The target was a protein from Micrococcales containing a pyridoxamine 5'-phosphate oxidase N-terminal domain.

Target sequence: MDETDHAADDTRLARGILDAATYVVLSTADADGVPWATPVWFAAERYRSLWWVSRPGARHSLNLAARPRFAAIAFDGAARPGTGQGLYLAGRATVVTAADDATHGLSLFTADLARQGADPFDPSLVGEGAAFRLYRAVVEQAWILDPRTGSDVRVPVTL

Its site combined a largely hydrophobic strand surface (Y23, P39, W41, V53, F75) with a helix bearing F109, L113 and Q116. Surrounding loops supplied the aromatic F121 and F132 and the charged R55, R80 and D119.

The starting design was a 63-residue minibinder with two helices: SDDDEDMSEEEKERARQKFKRQMMKVFLNRIKRFLKENGGGSPEAIEYIRFAIAIMEMILAEL

Backbone model:
């Protein structure tokens, strides 16, 4: 198998992890670089964006307001030890303020909740003065554990 | 009035609790699907359920 075949296989594997995940463990830092990690439920869009809803006072929300960089991990928590795969992500995440972007992202988030059996999410609950904010993470880099070796080596992947 | 669109702190708390209940339904449905696909009696299934509940609680704490 040549290098091109490995890259396509790796992309398919990474996309499969993301398609199966409904939350990521999101890592953020404050202005001083003090890290914070928390899982967030998300809706994925075209393997480039992750959308989620959180209160603006959450520590990850405050961190992103000060410093819009994130790292994240998606993994199959049901995998047997030694057989699991992980998807590592990095990029930028910000609160969504543009009305068209908010409408778009909330429609994706609501459709994901509906597919999972939840009631419709009321979009009036998101925005300045409301209970929640919408966030968008743009994925700039991704990696998987190298599927060709038995070692814990991360290889870059194009999603 | 000009401030009618702002939610009171009480309204925000009610909205958070309602959304937490919606999300809990989502998490329970995922656990049910896992049990159907993998069986519910094994030590691995029990650990998955404990892990899934812990993740659910951490996510809900930030809503």
């Amino acid at each position: 198998m040549d290098e091109t075949d490995h890259a396509a296989d790796d992309t398919r594997l990474a996309r499969g992890i993301l398609d199966a995940a409904t939350y990521v463990v999101l890592s953020t830092a404050d202005a001083d670089g003090v890290p914070w990690a928390t899982p967030v439920w998300f809706a994925a869009e075209r393997y480039r964006s992750l959308w989620w809803v959180s209160r603006p006072g959450a520590r990850h929300s405050l961190n992103l307001a000060a410093r819009p960089r994130f790292a994240a991990i998606a993994f199959d928590g049901a995998a047997r030890p030694g057989t699991g795969q992980g998807l590592y992500l990095a990029g930028r995440a910000t609160v969504v303020t543009a009305a068209d972007d908010a409408t778009h992202g909330l429609s994706l988030f609501t459709a994901d909740l509906a597919r999972q059996g939840a009631d419709p999410f009321d979009p009036s609950l998101v925005g300045e003065g409301a209970a929640f904010r919408l966030y968008r993470a743009v994925v700039e880099q991704a990696w998987i554990l190298d599927p060709r070796t038995g070692s814990d080596v991360r290889v870059p992947v194009t999603l | 009035s000009d401030d009618d669109e702002d939610m009171s702190e009480e309204e925000k708390e009610r909205a958070r609790q309602k959304f937490k209940r919606q999300m809990m339904k989502v998490f329970l449905n995922r656990i049910k699907r896992f049990l159907k696909e993998n069986g519910g009696g094994s030590p691995e299934a029990i650990e998955y359920i404990r892990f899934a509940i812990a993740i659910m609680e951490m996510i809900l704490a930030e809503l």

All structures and binding effects came from computer modelling, and none was measured. Each round applied mutations to the best design so far and compared the result with it.

## Round 1: A15M/M58W

A15M/M58W scored far below the starting design and was discarded. Binder A15, in helix 1, had rested against target L125, and binder M58, in helix 2, against target P39. The mutant could not be placed reliably, leaving no new contacts to read. Both side chains grew, so crowding was plausible, but either could have been responsible.

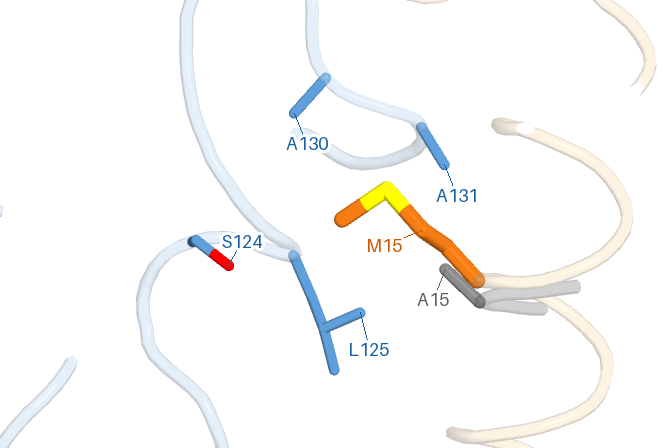
A15M beside target L125, A130 and A131, with the old side chain in gray, the new one in orange and target residues in blue. Only one of the repeated predictions is pictured each time, with dashes for its possible hydrogen bonds; some don't hold up in repeat predictions, and the text doesn't count them.

## Round 2: M23Y/A61D

The predicted effect of M23Y/A61D was negative, and the pair was dropped. In helix 1, tyrosine kept methionine's contacts with target W41 and L113 and added F109, but binder F27 lost target W41. In helix 2, A61D gave up a glancing contact with target R55. The larger ring may have disturbed neighbouring packing, although the aspartate could also have carried the cost.

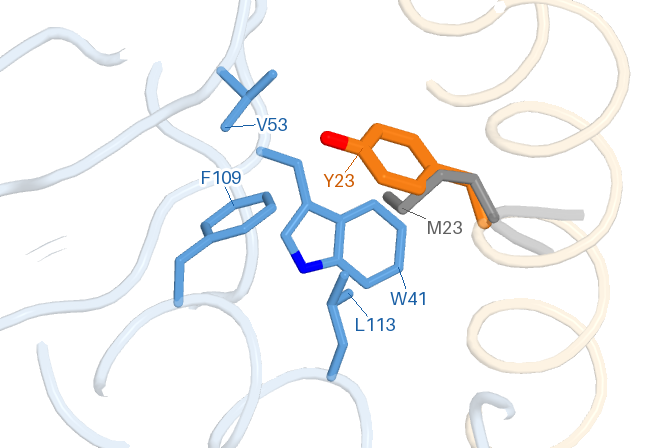
M23Y among target W41, V53, F109 and L113.

## Round 3: E5H/K25H

E5H/K25H ranked about level with the starting design, which was retained. Binder loop position 5 only brushed the target around G129, before and after. In helix 1, histidine lost the salt bridge from binder K25 to target D119, suggesting that this charge pair was dispensable here.

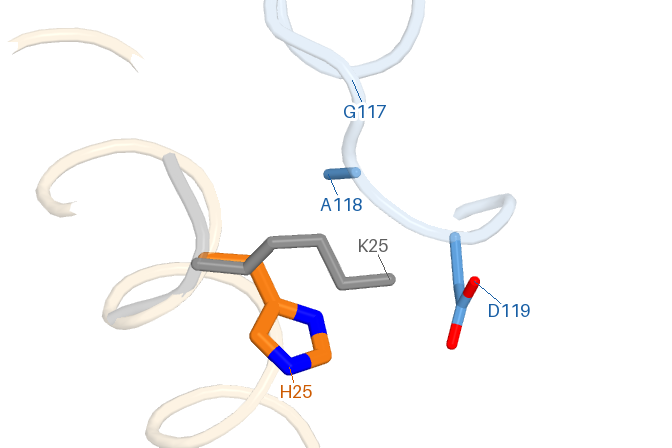
K25H near target G117, A118 and D119.

## Round 4: D2L/F51H

D2L/F51H left the score essentially unchanged and was not adopted. Binder loop position 2 had no lasting target contact in either form. In helix 2, histidine exchanged phenylalanine's packing against target F75 for a hydrogen bond to target Y23, possibly an even trade.

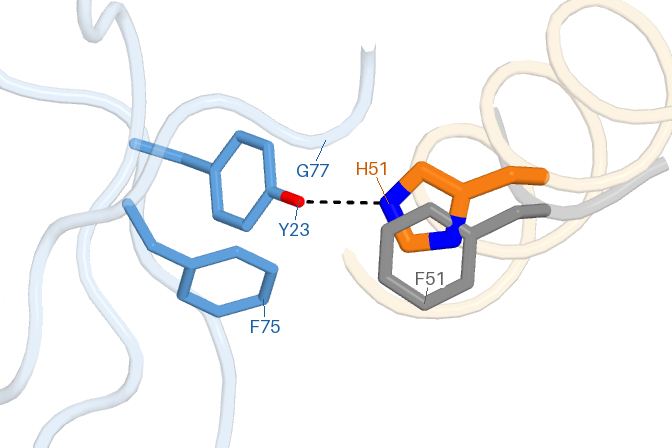
F51H with target Y23, F75 and G77.

## Round 5: F27L/M58L

With F27L/M58L the modelled interface deteriorated sharply, and the starting design stayed. Binder F27 had lain against target W41, and binder M58 against target P39, but the mutant had no dependable placement. Leucine is hydrophobic, yet lacks phenylalanine's flat ring and methionine's flexible reach, so shape probably mattered at one or both positions.

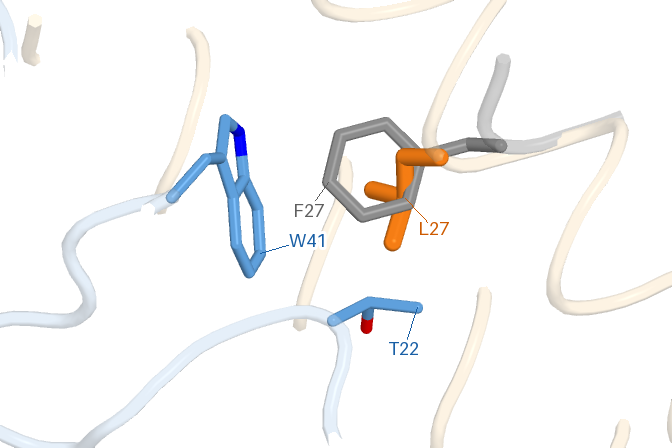
F27L next to target T22 and W41.

## Round 6: F34W/F51K

F34W/F51K scored on a par with the starting design and was set aside. In helix 1, tryptophan lost a faint contact with target A78. Binder K51 left target F75 to lie against target G77 and hydrogen-bond to its backbone. Again, position 51 seemed to accept a polar side chain that found a partner.

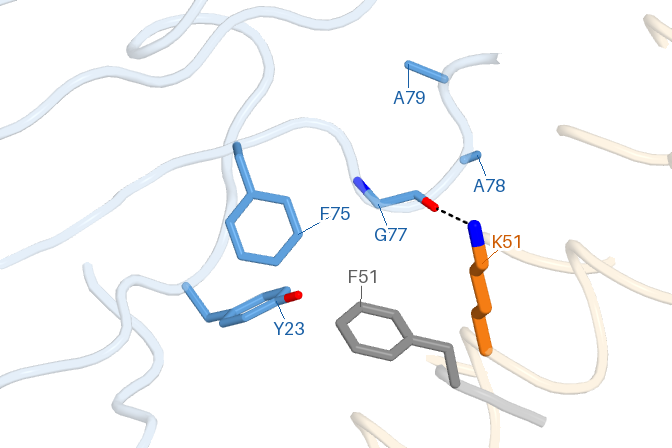
F51K alongside target Y23, F75, G77 and A78.

## Round 7: F19L/R30Q

F19L/R30Q was inferior by the score and was rejected. Binder F19, in helix 1, had nestled among target F109, F121 and F132, and the smaller leucine no longer reached F109. Further along that helix, glutamine replaced arginine's packing against target T22 and W41 with a hydrogen bond to target Q116. Either loss could have explained the decline.

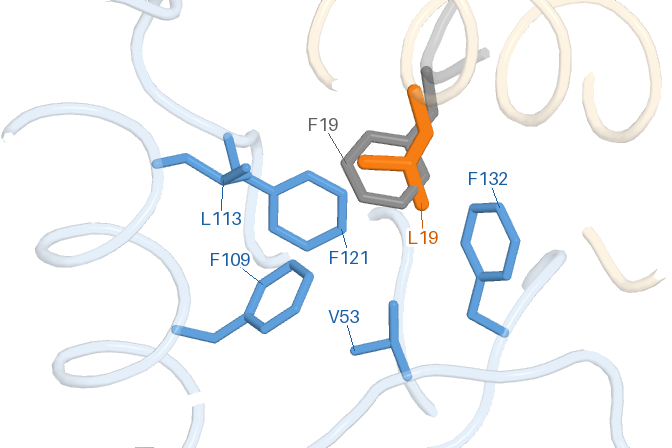
F19L among target F109, F121 and F132.

## Round 8: F19L/F51L

F19L/F51L ranked lower than the starting design and was not kept. Binder L19 again missed target F109, while binder L51 lost target F75 without finding another partner. Two declines sharing F19L suggested that the target's phenylalanine cluster preferred an aromatic ring, though neither round isolated that mutation.

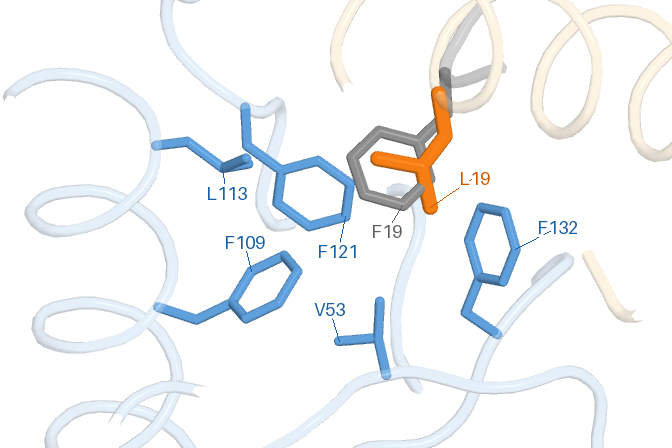
F19L with target V53, F109, L113, F121 and F132.

## Round 9: Q22I/V26A

Q22I/V26A scored above the starting design and became the best design so far. In helix 1, binder Q22 had hydrogen-bonded to the backbone of target D119, whereas isoleucine leaned on target F121. One turn along, alanine kept valine's contacts with target W41 and Q116.

Binder K25 also gained packing against target A118 and D119, and binder N29 a hydrogen bond to the backbone of target G117, although binder M7 and F27 lost target L125 and W41, respectively. A hydrophobic residue beside the aromatic cluster, together with a smaller neighbour, may have seated the helix better.

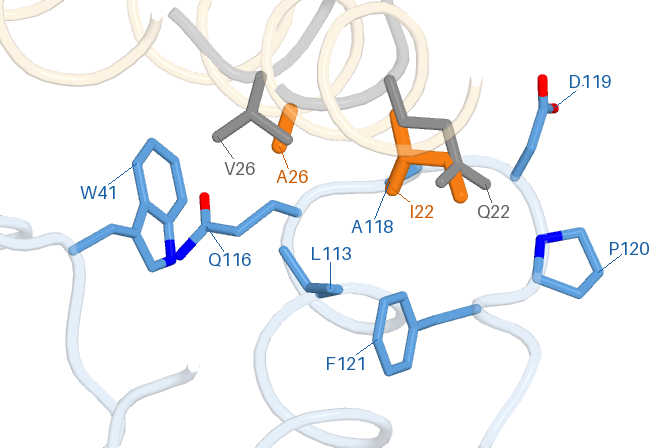
Q22I and V26A facing target W41, Q116, D119 and F121.

## Round 10: K25L/R33T

K25L/R33T had a strongly negative predicted effect, so the round 9 design stood. Binder K25 lost its packing and its salt bridge with target D119, and binder R33 its hydrogen bond to target Q116. Neither replacement held a target contact, and packing by binder M7, A26 and M56 diminished. Because losing the salt bridge had been tolerated in round 3, suspicion fell on R33T or on removing both polar links from helix 1 together.

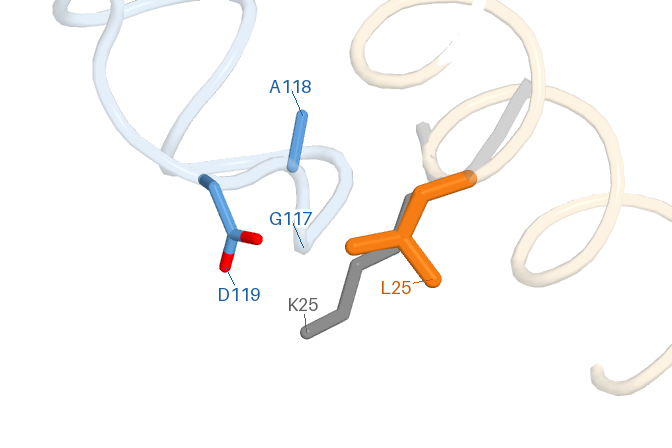
K25L near target G117, A118 and D119.

## Round 11: E44Q/E47A

The modelled interface improved with E44Q/E47A, which joined Q22I/V26A in the best design so far. In helix 2, binder E44 had formed a salt bridge with target R80, and glutamine packed against that arginine instead. Binder position 47 had no persistent target contact either way. Elsewhere, binder F27 regained target W41 as binder M56 lost it, and binder K25 lost its packing against target D119. These contacts did not clearly explain the gain, though removing two negative charges may have suited an acidic target.

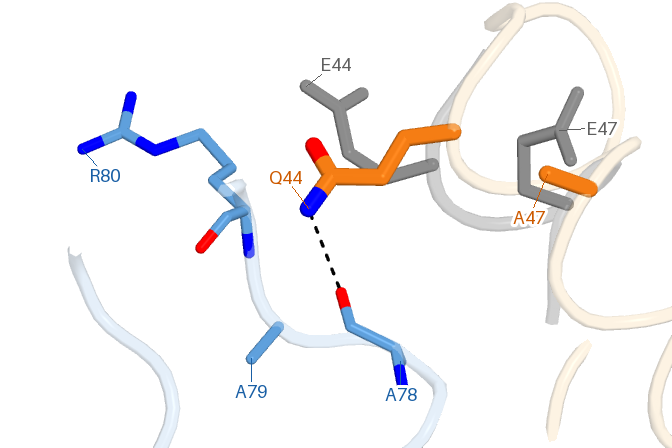
E44Q and E47A with target A78, A79 and R80.

## Round 12: R16K/L63T

R16K/L63T ranked far lower than the round 11 design and was discarded. In helix 1, lysine preserved arginine's packing against target R55 and F132. At the binder's C-terminus, threonine turned marginal contacts into backbone hydrogen bonds with target R55 and packing against target F132. However, binder E62 lost its salt bridge and hydrogen bond to R55, and binder F27 lost target W41. The new terminal bonds may have displaced a more valuable arrangement.

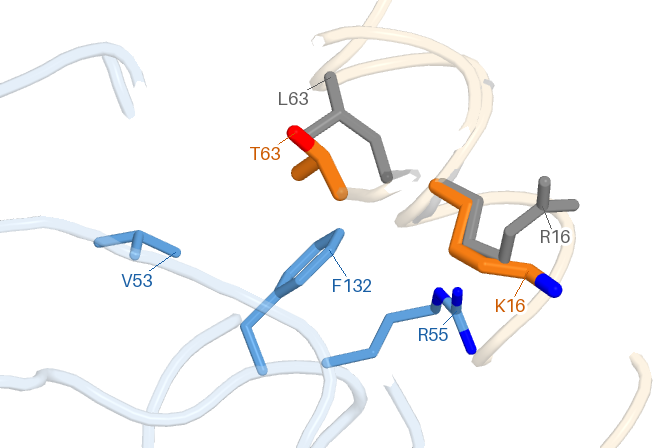
R16K and L63T around target V53, R55 and F132.

## Round 13: R30Q/F34Y

R30Q/F34Y scored below the best design so far and was dropped. Binder R30 had by now been hydrogen-bonding to the backbone of target A20 while resting on target T22. The shorter glutamine packed against and bonded to T22 but missed A20. Tyrosine only grazed target A78, where binder F34 had packed, and binder F27 lost target W41. Either mutation could have loosened this stretch of helix 1.

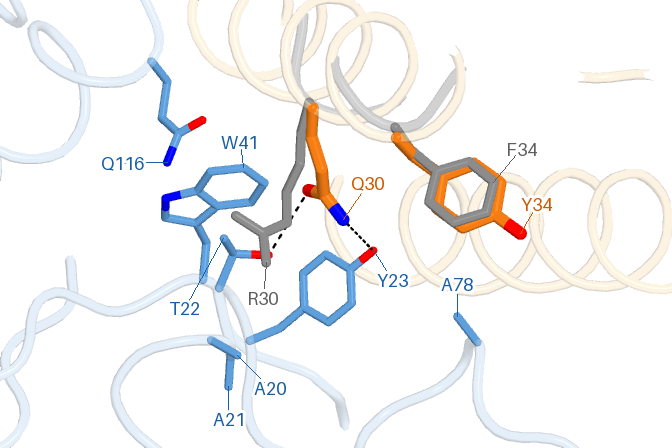
R30Q and F34Y near target A20, T22, W41 and A78.

## Round 14: M23I/R30Q

The predicted effect of M23I/R30Q was roughly neutral, and the round 11 design remained. Binder Q30 again bonded to target T22 rather than A20, and binder I23 kept target W41 but lost L113. Binder I22 picked up target L113 and D119, and binder F51 added target G77, which perhaps offset the losses.

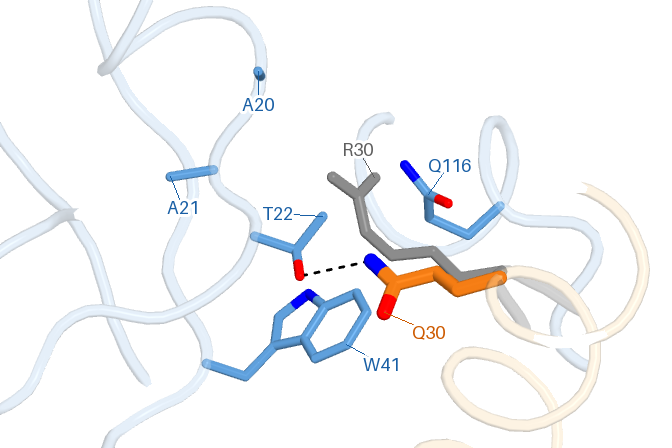
R30Q beside target A20, A21 and T22.

## Round 15: D6S/R30Q

By the score, D6S/R30Q was inferior to the best design so far, and it was rejected. Binder loop position 6 skimmed target G129 in both forms. Binder Q30 made only fleeting contacts in place of arginine's hydrogen bond and packing, and binder Q44 lost target R80. The contacts pointed to R30Q as the likelier cause, although round 14 suggested that its cost depended on its neighbours.

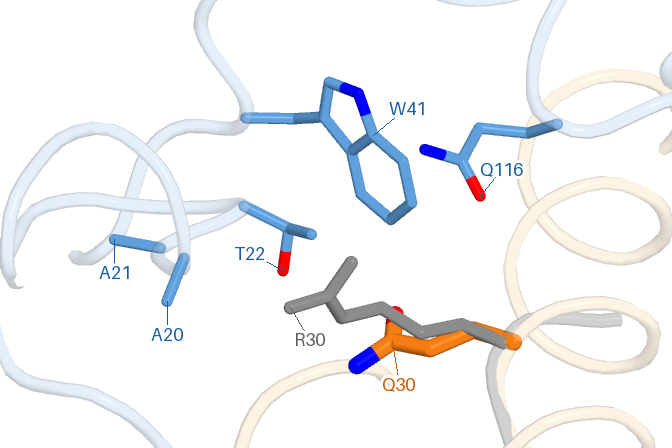
R30Q with target A20, T22, W41 and Q116.

## Round 16: D6S/F51H

D6S/F51H roughly tied with the best design so far and was not carried forward. Binder S6, like the aspartate, hardly met target G129. Binder H51 kept the packing against target F75 and added a hydrogen bond to target Y23, with no evident net benefit. This tolerance of D6S strengthened the case against R30Q in round 15.

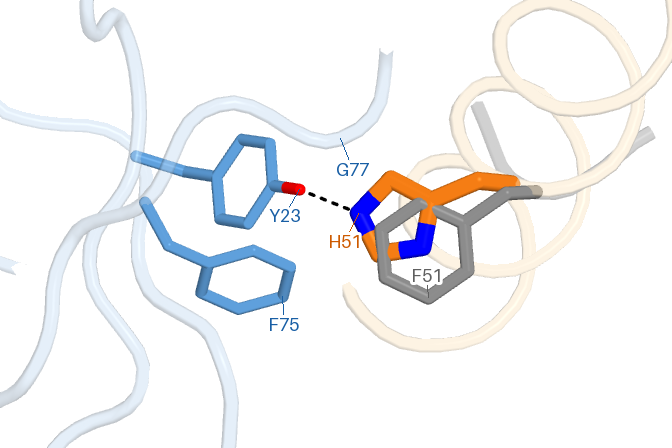
F51H beside target Y23, F75 and G77.

## Round 17: A26N/I55L

A26N/I55L scored far below the best design so far and was discarded. Binder A26 had sat against target W41, and binder I55, in helix 2, against target Y23 and P39. No trustworthy bound arrangement emerged for the mutant. Since valine and alanine had both fitted position 26, a polar amide may have been unwelcome there, or leucine's different branching may have spoiled the fit at position 55.

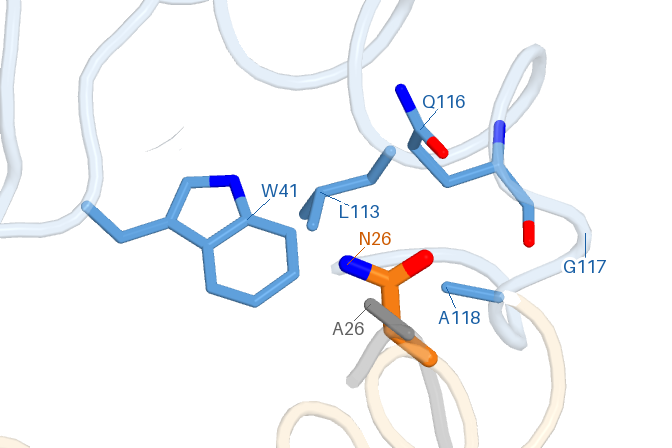
A26N among target W41, L113 and Q116.

## The final design

The best design overall came from round 11. It carried Q22I/V26A/E44Q/E47A, ranked far higher than the start and had a confidently predicted interface.

Final sequence: SDDDEDMSEEEKERARQKFKRIMMKAFLNRIKRFLKENGGGSPQAIAYIRFAIAIMEMILAEL

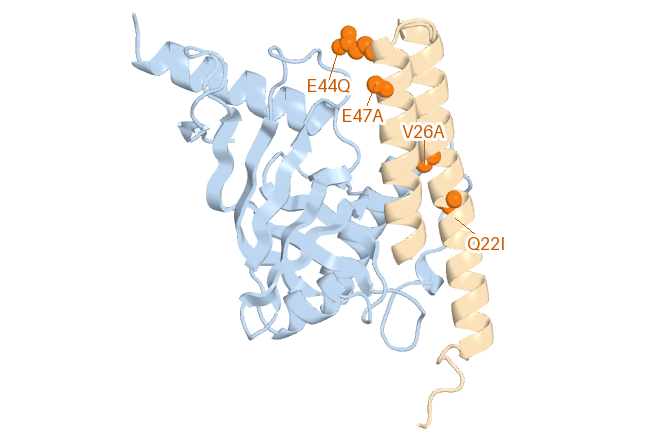
The whole final complex, with the target in pale blue, the binder in pale orange and side chains that differ from the start as orange spheres.

## What this target wants from a binder

Mutations always came in pairs, so preferences at single positions remained inferences. The predictions favored a hydrophobic face on binder helix 1: an aromatic ring at 19 for target F109, F121 and F132, isoleucine at 22 for target F121, and methionine at 23, a small nonpolar residue at 26 and phenylalanine at 27 around target W41. On helix 2, binder I55, M58 and I59 covered the patch at target Y23 and P39.

Around this core, the favored design used long charged side chains, with binder R30 reaching the backbone of target A20, binder R33 reaching target Q116 and binder E62 pairing with target R55. Neutral residues at binder 44 and 47 were preferred to the two glutamates, while 51 accepted phenylalanine, histidine or lysine.

The predictions argued against pairs that enlarged binder 15 or 23, shrank 19, put a polar group at 26, reshaped 27, 55 or 58, removed the polar links at 25 and 33 together, or disturbed the contacts around target R55. Even conservative substitutions appeared in the largest declines, so the predictions favored preserving side-chain shape as well as chemical class.